The chemical problem at this site is a surface of mixed character. Lysines and acidic residues sit almost side by side, with a tyrosine and a glycine among them, so a binder has to satisfy charge and bury greasy surface in the same small area. The target is immunity protein 22 from Lachnospiraceae, and the binder is an antibody Fv, with a heavy chain (HC) and a light chain (LC).

Here is the target sequence: MADKNGTRISYVEEDYLSLWLCKTESEEVLYQYVEKDYKVDDCEEIKFQLGRDFNIYWYDEDFFEASFSDSLKGWDLLEGHSYIENLLPILKEKYQDVINDTYNGVIIFYNFKYDGNVMEIKNDKYGYFRFIGSFEYQY

And here is the starting binder, both chains: VH: EVQLVQSGAEVKKPGSSVKVSCKASGYTFDSSFINWVRQAPGQGLEWMGEILASFGIEFYAQKFQGRVTITADKSTSTAYMELSSLRSEDTAVYYCARDLIERVVFQGLDYWGQGTTVTVSS VL: DIQMTQSPSSLSASVGDRVTITCRISENIYDYFAWYQQKPGKAPKLLIYAADNLEDGVPSRFSGSGSGTDFTLTISSLQPEDFATYYCQHHLYSRLTFGQGTKLEIK

Computed backbone of the complex, before any changes:
């Protein structure tokens, strides 16, 4: 729900990106998890399922990337996301045992520094989602 | 009531395969991971892998990668673990266990099957 | 590679004693951590989940503590039925790993 103090936590932070890896049944399911559903009236506090699971109230839809692949795996899955390429040396140094063939999807929020306590979600409707980290990036 | 009922004991020759079943009842099978854990005689617990029943999303321990296949059949609420290229070291009790998903708090393995003894001997 | 060390490997104690079992992990796993009890010939039983939450039906003499890298199971007053083997387990990043186990024996 809300933060322990009842205040909404904002993760907006210029020059940071937050990276998730996931395994989902399809591209459609991945986008259903992350995209905002504006059909929900003003009474709904969080409009996207990733936000409900990770306690994230908002992200900038103009600074968001996601991808899904039936064929690309491991490091190849991350390649082609613009600013992630600059982070690959750091990722390979610290996350070598994590980035593997298990995942088929990527979610990136730019100008965003997630530092919440939820690190992974096992969701029976959407699949598996893992927060990898928040990283300073240069464009 | 939640139950996980496993198939019966097996005696196998080296080089063969074994497939153990785990039938779930008393809860919604699709809303869980089914885990496989083995225990060799006099030894500790060893996690082998898990499957998300709703989507068939699988994760395997590195040690068993390439030898173990975990599957699920939603229509019968049954999970399966198949271990190939059996060796004498694979002699163990094989357990299935439920990890009921909660979005914020991950739970442990709260319900376990009775275990299936697999003996590998020539 | 995440390293997990459960200690001690065995422990002798008397009814009424307070016992403590520890697990140390080489990386921060937050509270993605559980404790299990196993008696001979039986499947393991979940005692503590998310580091310090008591599973339903587990006696209040059992408690878990810790976060990050250091975790402790405490039995405040040992009962005859508590003589068993205890396992710690972490389950972050789609991997579950059990500790080596602690055999708790009657003195």
């Amino acid at each position: 729900m809300a933060d322990k103090n009842g205040t909404r936590i904002s993760y907006v932070e210029e020059d940071y990106l937050s990276l998730w890896l996931c395994k989902t049944e399809s591209e459609e399911v991945l986008y259903q998890y992350v995209e905002k559903d504006y059909k929900v009236d003003d009474c709904e506090e969080i409009k996207f399922q990733l936000g409900r699971d990770f306690n994230i109230y908002w992200y900038d839809e103009d600074f968001f990337e996601a991808s899904f692949s039936d064929s690309l795996k491991g490091w190849d899955l991350l390649e082609g996301h613009s600013y992630i390429e600059n982070l690959l040396p750091i990722l390979k140094e610290k996350y070598q045992d994590v980035i593997n063939d298990t995942y088929n999807g990527v979610i990136i929020f730019y100008n965003f520094k997630y530092d919440g306590n939820v690190m992974e979600i096992k969701n029976d409707k959407y699949g598996y989602f893992r927060f990898i980290g928040s990283f300073e990036y240069q464009y | 009531e939640v139950q996980l009922v496993q198939s019966g004991a097996e005696v196998k020759k080296p080089g063969s395969s074994v497939k153990v079943s785990c039938k779930a009842s008393g809860y919604t099978f699709d809303s869980s991971f089914i885990n496989w854990v083995r225990q060799a005689p006099g030894q500790g617990l060893e996690w082998m892998g898990e499957i998300l029943a709703s989507f068939g999303i699988e994760f395997y321990a590195q040690k068993f990668q390439g030898r173990v296949t975990i599957t699920a059949d939603k229509s019968t609420s049954t999970a399966y673990m198949e271990l190939s290229s059996l060796r004498s070291e694979d002699t163990a009790v094989y357990y299935c266990a439920r990890d009921l998903i909660e979005r914020v708090v991950f739970q442990g393995l709260d319900y376990w099957g009775q275990g299936t003894t697999v003996t590998v001997s020539s | 590679d995440i390293q997990m060390t459960q200690s001690p490997s065995s422990l002798s104690a008397s009814v009424g004693d307070r016992v403590t079992i520890t697990c140390r992990i080489s990386e921060n796993i937050y509270d993605y951590f559980a404790w299990y009890q196993q008696k001979p010939g039986k499947a393991p039983k979940l005692l503590i989940y998310a580091a310090d939450n008591l599973e339903d039906g587990v006696p209040s003499r059992f408690s878990g503590s810790g976060s990050g890298t250091d975790f402790t199971l405490t039995i405040s007053s040992l009962q005859p039925e508590d003589f068993a083997t205890y396992y710690c387990q972490h389950h972050l990043y789609s991997r579950l790993t059990f500790g080596q186990g602690t055999k708790l024996e009657i003195k």

Numbering is sequential along each chain. The structures are computed, and so is the direction in which each edit moves binding; no experiment has checked either.

In the starting model, the target's K122 lies at the center. HC F33 and I101 rest against it, while HC E50 and D99 pair with its charge. HC F55 covers the stretch from D124 to G127, I57 reaches K23 and G127, and F59 lies on T102 and Y128. HC R103 forms a salt bridge with D53. On the light chain, Y30, Y32 and L92 gather around M119, and Y93 meets E120 and R130. This is our first template. Each mutant is compared with the template of the moment, and you might try guessing each result before I give it.

We begin in CDR-H1 with HC S31P. In the template, S31 only grazes the target's D124. The S31P variant's engagement with the target likely remains steady, so the template stays. P31 now makes fuller contact with D124. Perhaps a small nonpolar ring gains little against a charged aspartate.

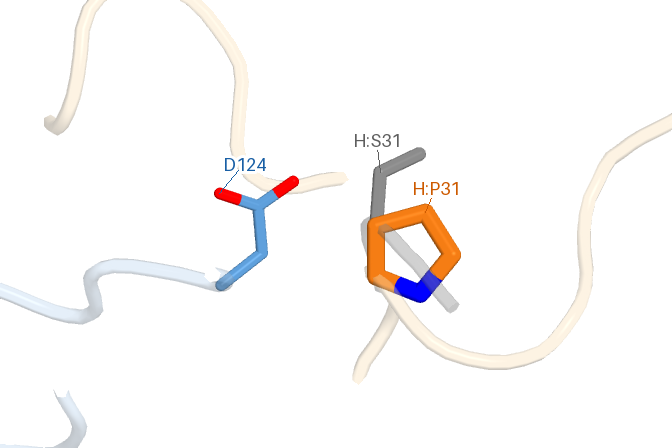
HC S31P beside target residue D124, with the old side chain in gray, the new one in orange and the target in blue. These views use one predicted model apiece and draw its polar contacts as dashes; only those that persist from model to model count as bonds in the text.

Next comes HC I57Q, in CDR-H2. I57 is a greasy side chain lying against the target's K23 and G127. Predicted binding by the I57Q variant trails that of the template, which we keep. Q57 still covers K23 but loses G127. Elsewhere, LC H91 picks up a hydrogen bond to K122, and LC D1 no longer crowds the like-charged D97, yet neither change rescues the mutant. The likely reason is polarity: an amide replaces a hydrocarbon side chain in a packed spot.

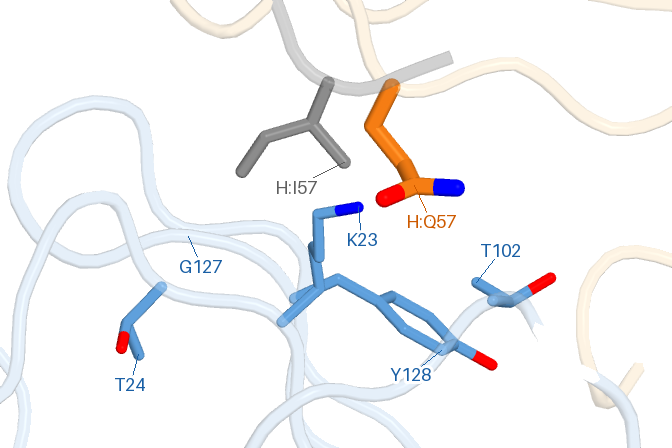
HC I57Q with target residues K23, T24, T102, G127 and Y128.

One position along is HC E58Y. E58 has no lasting contact with the target in this template. Against the template, the E58Y variant is predicted to tie on affinity, and the template is unchanged. The new contact is a hydrogen bond from the backbone of Y58 to T102. The tyrosine ring itself has no listed contact, which may be why the added bulk brings no clear gain.

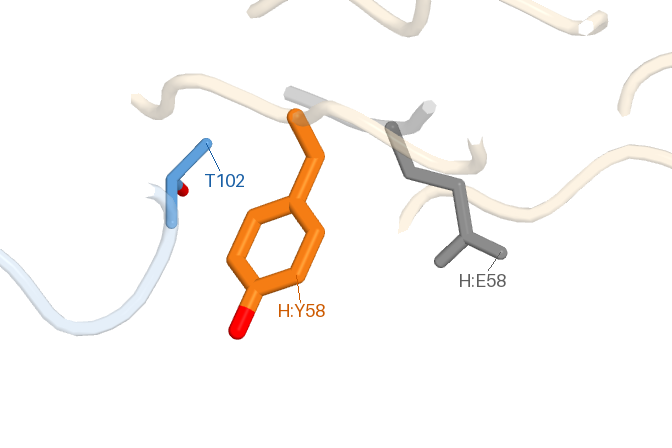
HC E58Y with target residue T102.

Now a double mutant, HC F59P/LC Y93R. F59 packs against T102 and Y128; Y93, in CDR-L3, gives a backbone hydrogen bond to E120 and lies against R130. The double mutant's engagement with the target likely fades, and by a large margin. The template stays. The model doesn't place this mutant reliably, so there are no new contacts to interpret. Putting an arginine near the target's R130 may add charge repulsion, but the edits came together and we can't divide the blame.

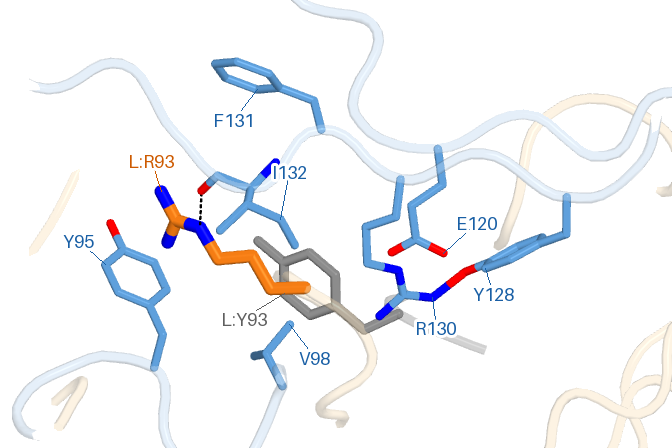
LC Y93R with target residues Y95, V98, E120, Y128, R130, F131 and I132.

Another pair, this time in CDR-H3: HC I101D/R103Y. I101 packs against K122 and D124. R103 has the salt bridge to D53, packs against it, and also uses its side chain to hydrogen-bond the backbone of the target's R52. Predicted binding by this double mutant surpasses that of the template, so both edits are carried forward. Oddly, the new residues do little themselves: D101 has no lasting contact and Y103 just brushes K122. But the whole pose shifts, LC Y93 now packs against V98, and LC S94 hydrogen-bonds R130. The local contacts don't explain the gain; the new pose may matter more, and neither edit can claim the credit.

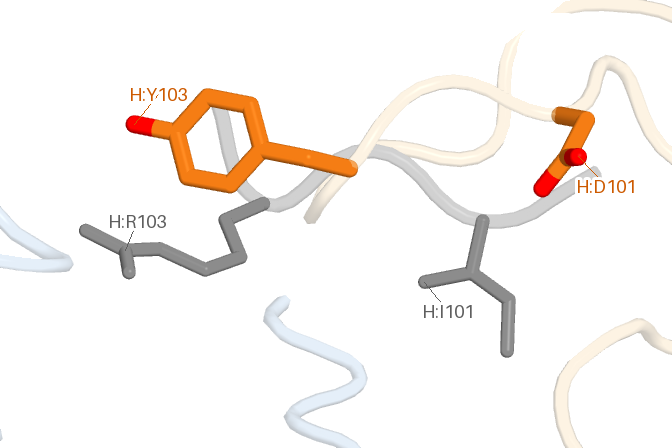
HC I101D and R103Y, with the old binder laid onto the new pose and no target residue close enough to be drawn.

On this new template we try HC F33E. F33 now packs against both K122 and Y128. Against the template, the F33E variant is predicted to lose on affinity, and it is set aside. E33 does form a salt bridge with K122 and still packs against it, but the contact with Y128 is gone. So the added charge pairing probably doesn't repay the lost aromatic surface.

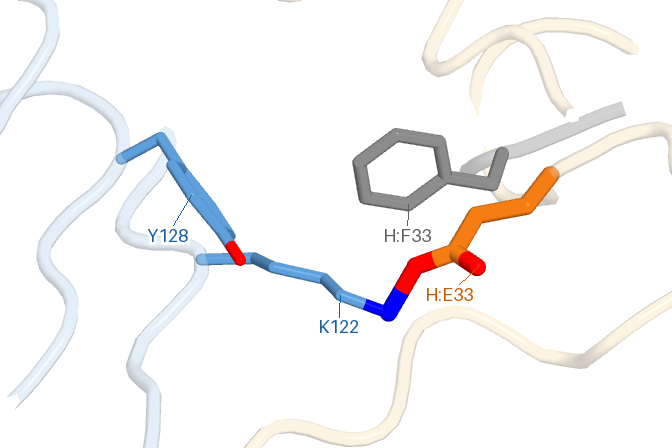
HC F33E with target residues K122 and Y128.

Back to position 57, with HC I57V. In this template I57 touches K23, T102 and Y128. The I57V variant's engagement with the target likely intensifies, and V57 joins the template. V57 keeps K23 and Y128 but gives up T102. Around it, HC L52 gains Y128, and F59 gains N100 and Y103. The light chain pays: Y93 loses its backbone hydrogen bond to R130 and its packing there, and S94 loses its hydrogen bond to the same residue. A slightly smaller side chain that is still greasy may let its neighbors sit closer, which also fits the poor result for glutamine here.

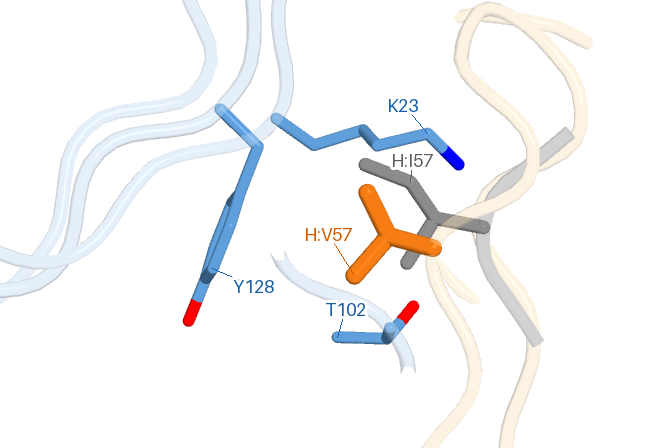
HC I57V with target residues K23, T102 and Y128.

Then HC E58G. The backbone of E58 now hydrogen-bonds both N100 and T102. Predicted binding by the E58G variant trails that of the template by a wide margin, and the template holds. G58 keeps only the bond to T102. LC R95 gains a salt bridge with D97, but HC L52 loses K122, HC V105 loses its backbone pairing with E120, and LC L92 loses its backbone hydrogen bond to R130. Glycine is the most flexible residue, so it may loosen this stretch; tyrosine, tried on an earlier template, did no such harm.

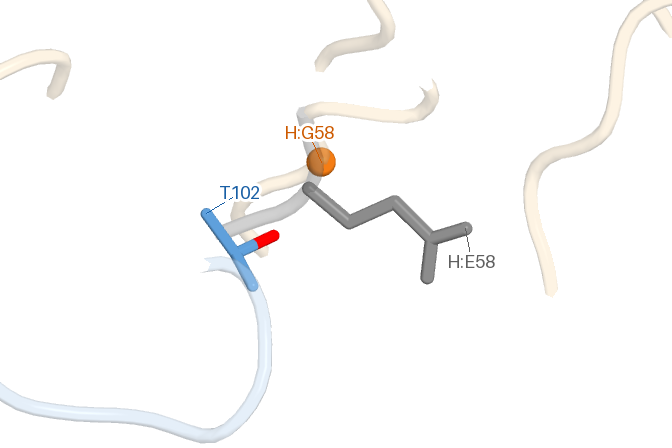
HC E58G with target residue T102.

HC F55Q goes to the tip of CDR-H2. F55 gives a backbone hydrogen bond to K23 and packs against D124, Y126 and G127. Against the template, the F55Q variant is predicted to lose on affinity, heavily, so F55 remains. The Q55 side chain hydrogen-bonds the backbone of K125 and packs against K125, Y126 and G127. The pose shifts: HC S31 reaches D124, E50 pairs with K122, and S54 bonds the backbone of D124, while F33 loses Y128 and L52 loses both K122 and Y128. The new polar contacts probably can't replace that lost nonpolar packing.

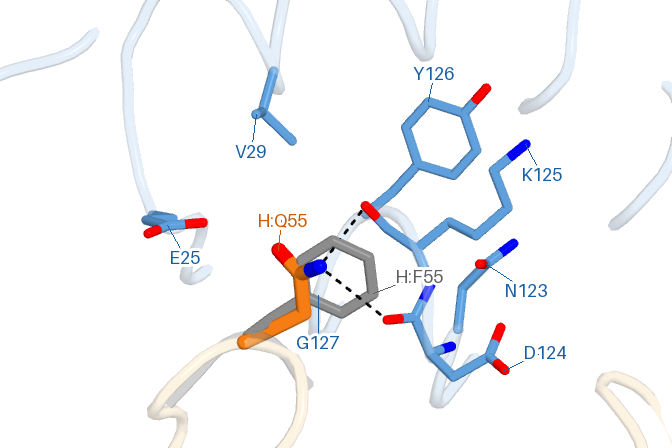
HC F55Q, with the old binder laid onto the new pose, and target residues E25, V29, N123, D124, K125, Y126 and G127.

L52 keeps appearing, so here is HC L52S. L52 packs against K122 and Y128. The L52S variant's engagement with the target likely fades, and sharply; the template stands. S52 has no lasting contact. F55 swings onto K122 and Y128 but loses its backbone bond to K23; F59 loses N100, and V105 loses its pairing with E120. LC Y93 regains a backbone hydrogen bond to R130. Serine is probably too small and too polar to fill leucine's place.

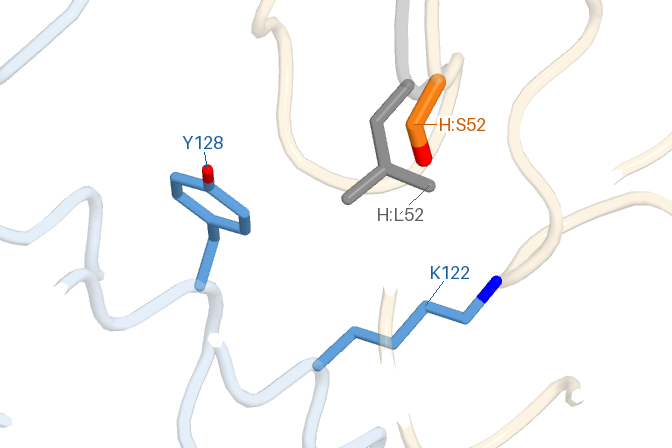
HC L52S with target residues K122 and Y128.

HC F55S returns to the tip. The template's F55 still has its backbone bond to K23 and its packing against D124, Y126 and G127. Predicted binding by the F55S variant falls far short of the template's, and the edit is dropped. S55 merely skims E25. The pose shifts again, F33 loses Y128, and L52 loses K122 and Y128. HC S31 gains D124, and LC Y93 gains M119 and a backbone bond to E120. Losing the large aromatic side chain is the likely cause.

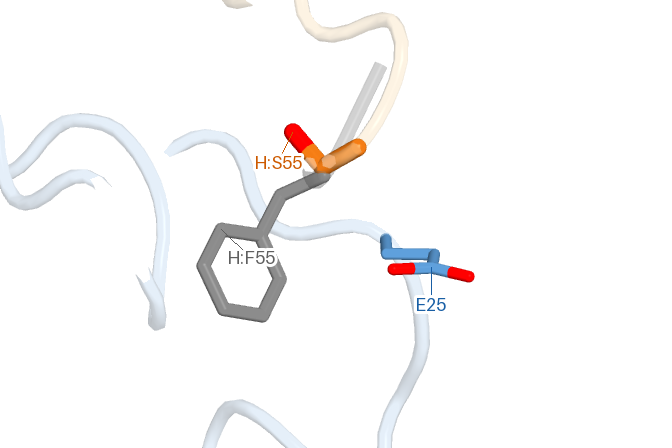
HC F55S, with the old binder laid onto the new pose, and target residue E25.

Over to the light chain for LC Y30K, in CDR-L1. Y30 packs against M119. Against the template, the Y30K variant is predicted to win on affinity, and K30 is carried forward. It loses M119 and hovers at the edge of D115, G116 and N117, while HC Y103 now packs against N123. A positive charge near D115 may help, though the contact is faint and explains the gain only tentatively.

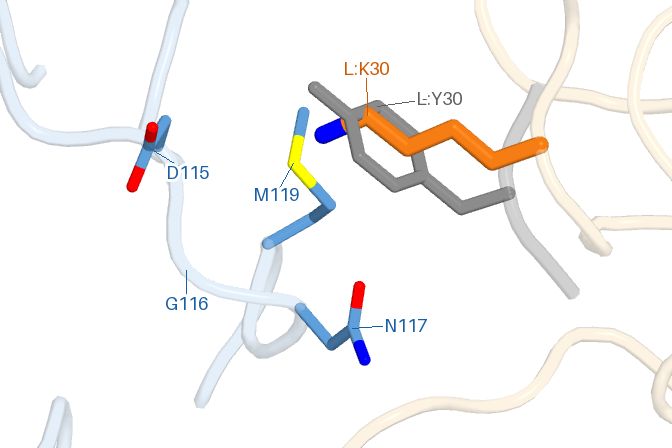
LC Y30K with target residues D115, G116, N117 and M119.

Another double mutant, HC F55E/E102F. F55 has its backbone bond to K23 and packs against D124 and G127; E102 gives a backbone hydrogen bond to K122. The double mutant's engagement with the target likely fades, and the template is kept. E55 retains the K23 bond and packs against G127 and Y128, but not D124; F102 retains its bond to K122. On the light chain, Y93 trades K94 for V98, S94 gains R130, L92 loses its backbone bond to R130, and R95 loses its salt bridge with E120. An acid near D124 is a plausible problem, but the pair doesn't isolate it.

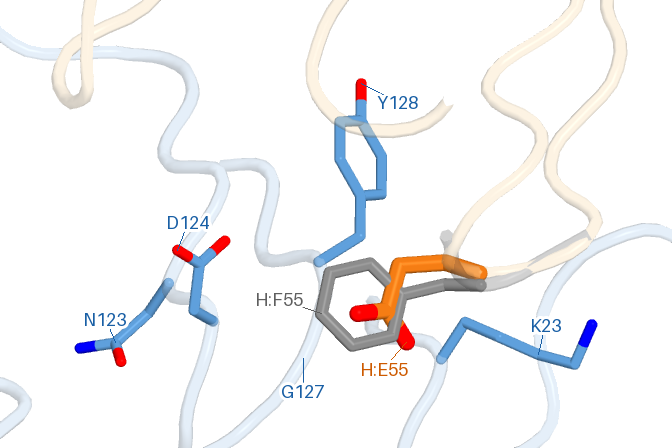
HC F55E with target residues K23, N123, D124, G127 and Y128.

And HC S32Y, in CDR-H1. S32 sits at the fringe of K122. Predicted binding by the S32Y variant resembles that of the template, which doesn't change. Y32 stays at that same fringe. HC D99 gains a salt bridge with K122 while Y103 loses N123, and those two changes may roughly cancel.

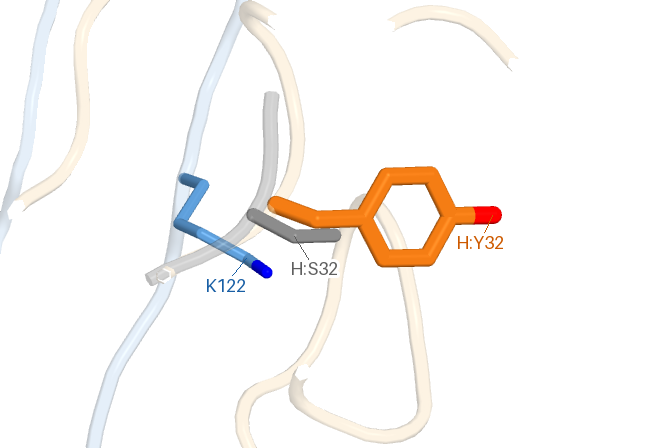
HC S32Y with target residue K122.

That closes the series. The overall best is the template carrying HC I57V/I101D/R103Y and LC Y30K, and it is predicted to bind far better than the starting design.

The final sequence, both chains: VH: EVQLVQSGAEVKKPGSSVKVSCKASGYTFDSSFINWVRQAPGQGLEWMGEILASFGVEFYAQKFQGRVTITADKSTSTAYMELSSLRSEDTAVYYCARDLDEYVVFQGLDYWGQGTTVTVSS VL: DIQMTQSPSSLSASVGDRVTITCRISENIKDYFAWYQQKPGKAPKLLIYAADNLEDGVPSRFSGSGSGTDFTLTISSLQPEDFATYYCQHHLYSRLTFGQGTKLEIK

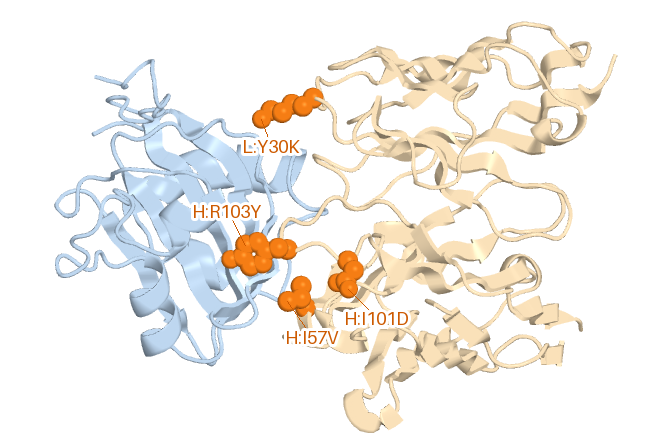
The whole final complex, target in pale blue and binder in pale orange, with the side chains that differ from the start as orange spheres.

So what does this target want? The predictions favor a greasy CDR-H2 against K23, K122 and Y128. Position 55 wants its phenylalanine: glutamine and serine both lose heavily, and glutamate loses too, though with a second edit alongside. Position 52 wants leucine rather than serine. Position 57 wants a compact hydrocarbon, with valine ahead of isoleucine and glutamine behind. At 33, keep the aromatic ring over Y128; a salt bridge to K122 isn't enough to replace it.

At 58, what counts seems to be the backbone, so avoid glycine; tyrosine is tolerated. Positions 31 and 32 look permissive to the edits tried. F59 touches N100, T102, Y103 and Y128 in the final model, so keeping it is prudent, but its only test was shared with LC Y93R.

In CDR-H3, D101 and Y103 are favored as a pair. In the final model Y103 hydrogen-bonds D53 and N123, while V104 and V105 add nonpolar contact, V104 on V118 and I121, V105 on E120 and K122. On the light chain, lysine at 30 is favored near D115, for reasons that stay uncertain. E27 pairs with K94 and R95 with E120, sensible charge matches that no edit has tested directly.

The broad lesson is to match charge at the edges, keep the center greasy, and be wary of trading a packed side chain for a polar one, even when the polar one finds a partner.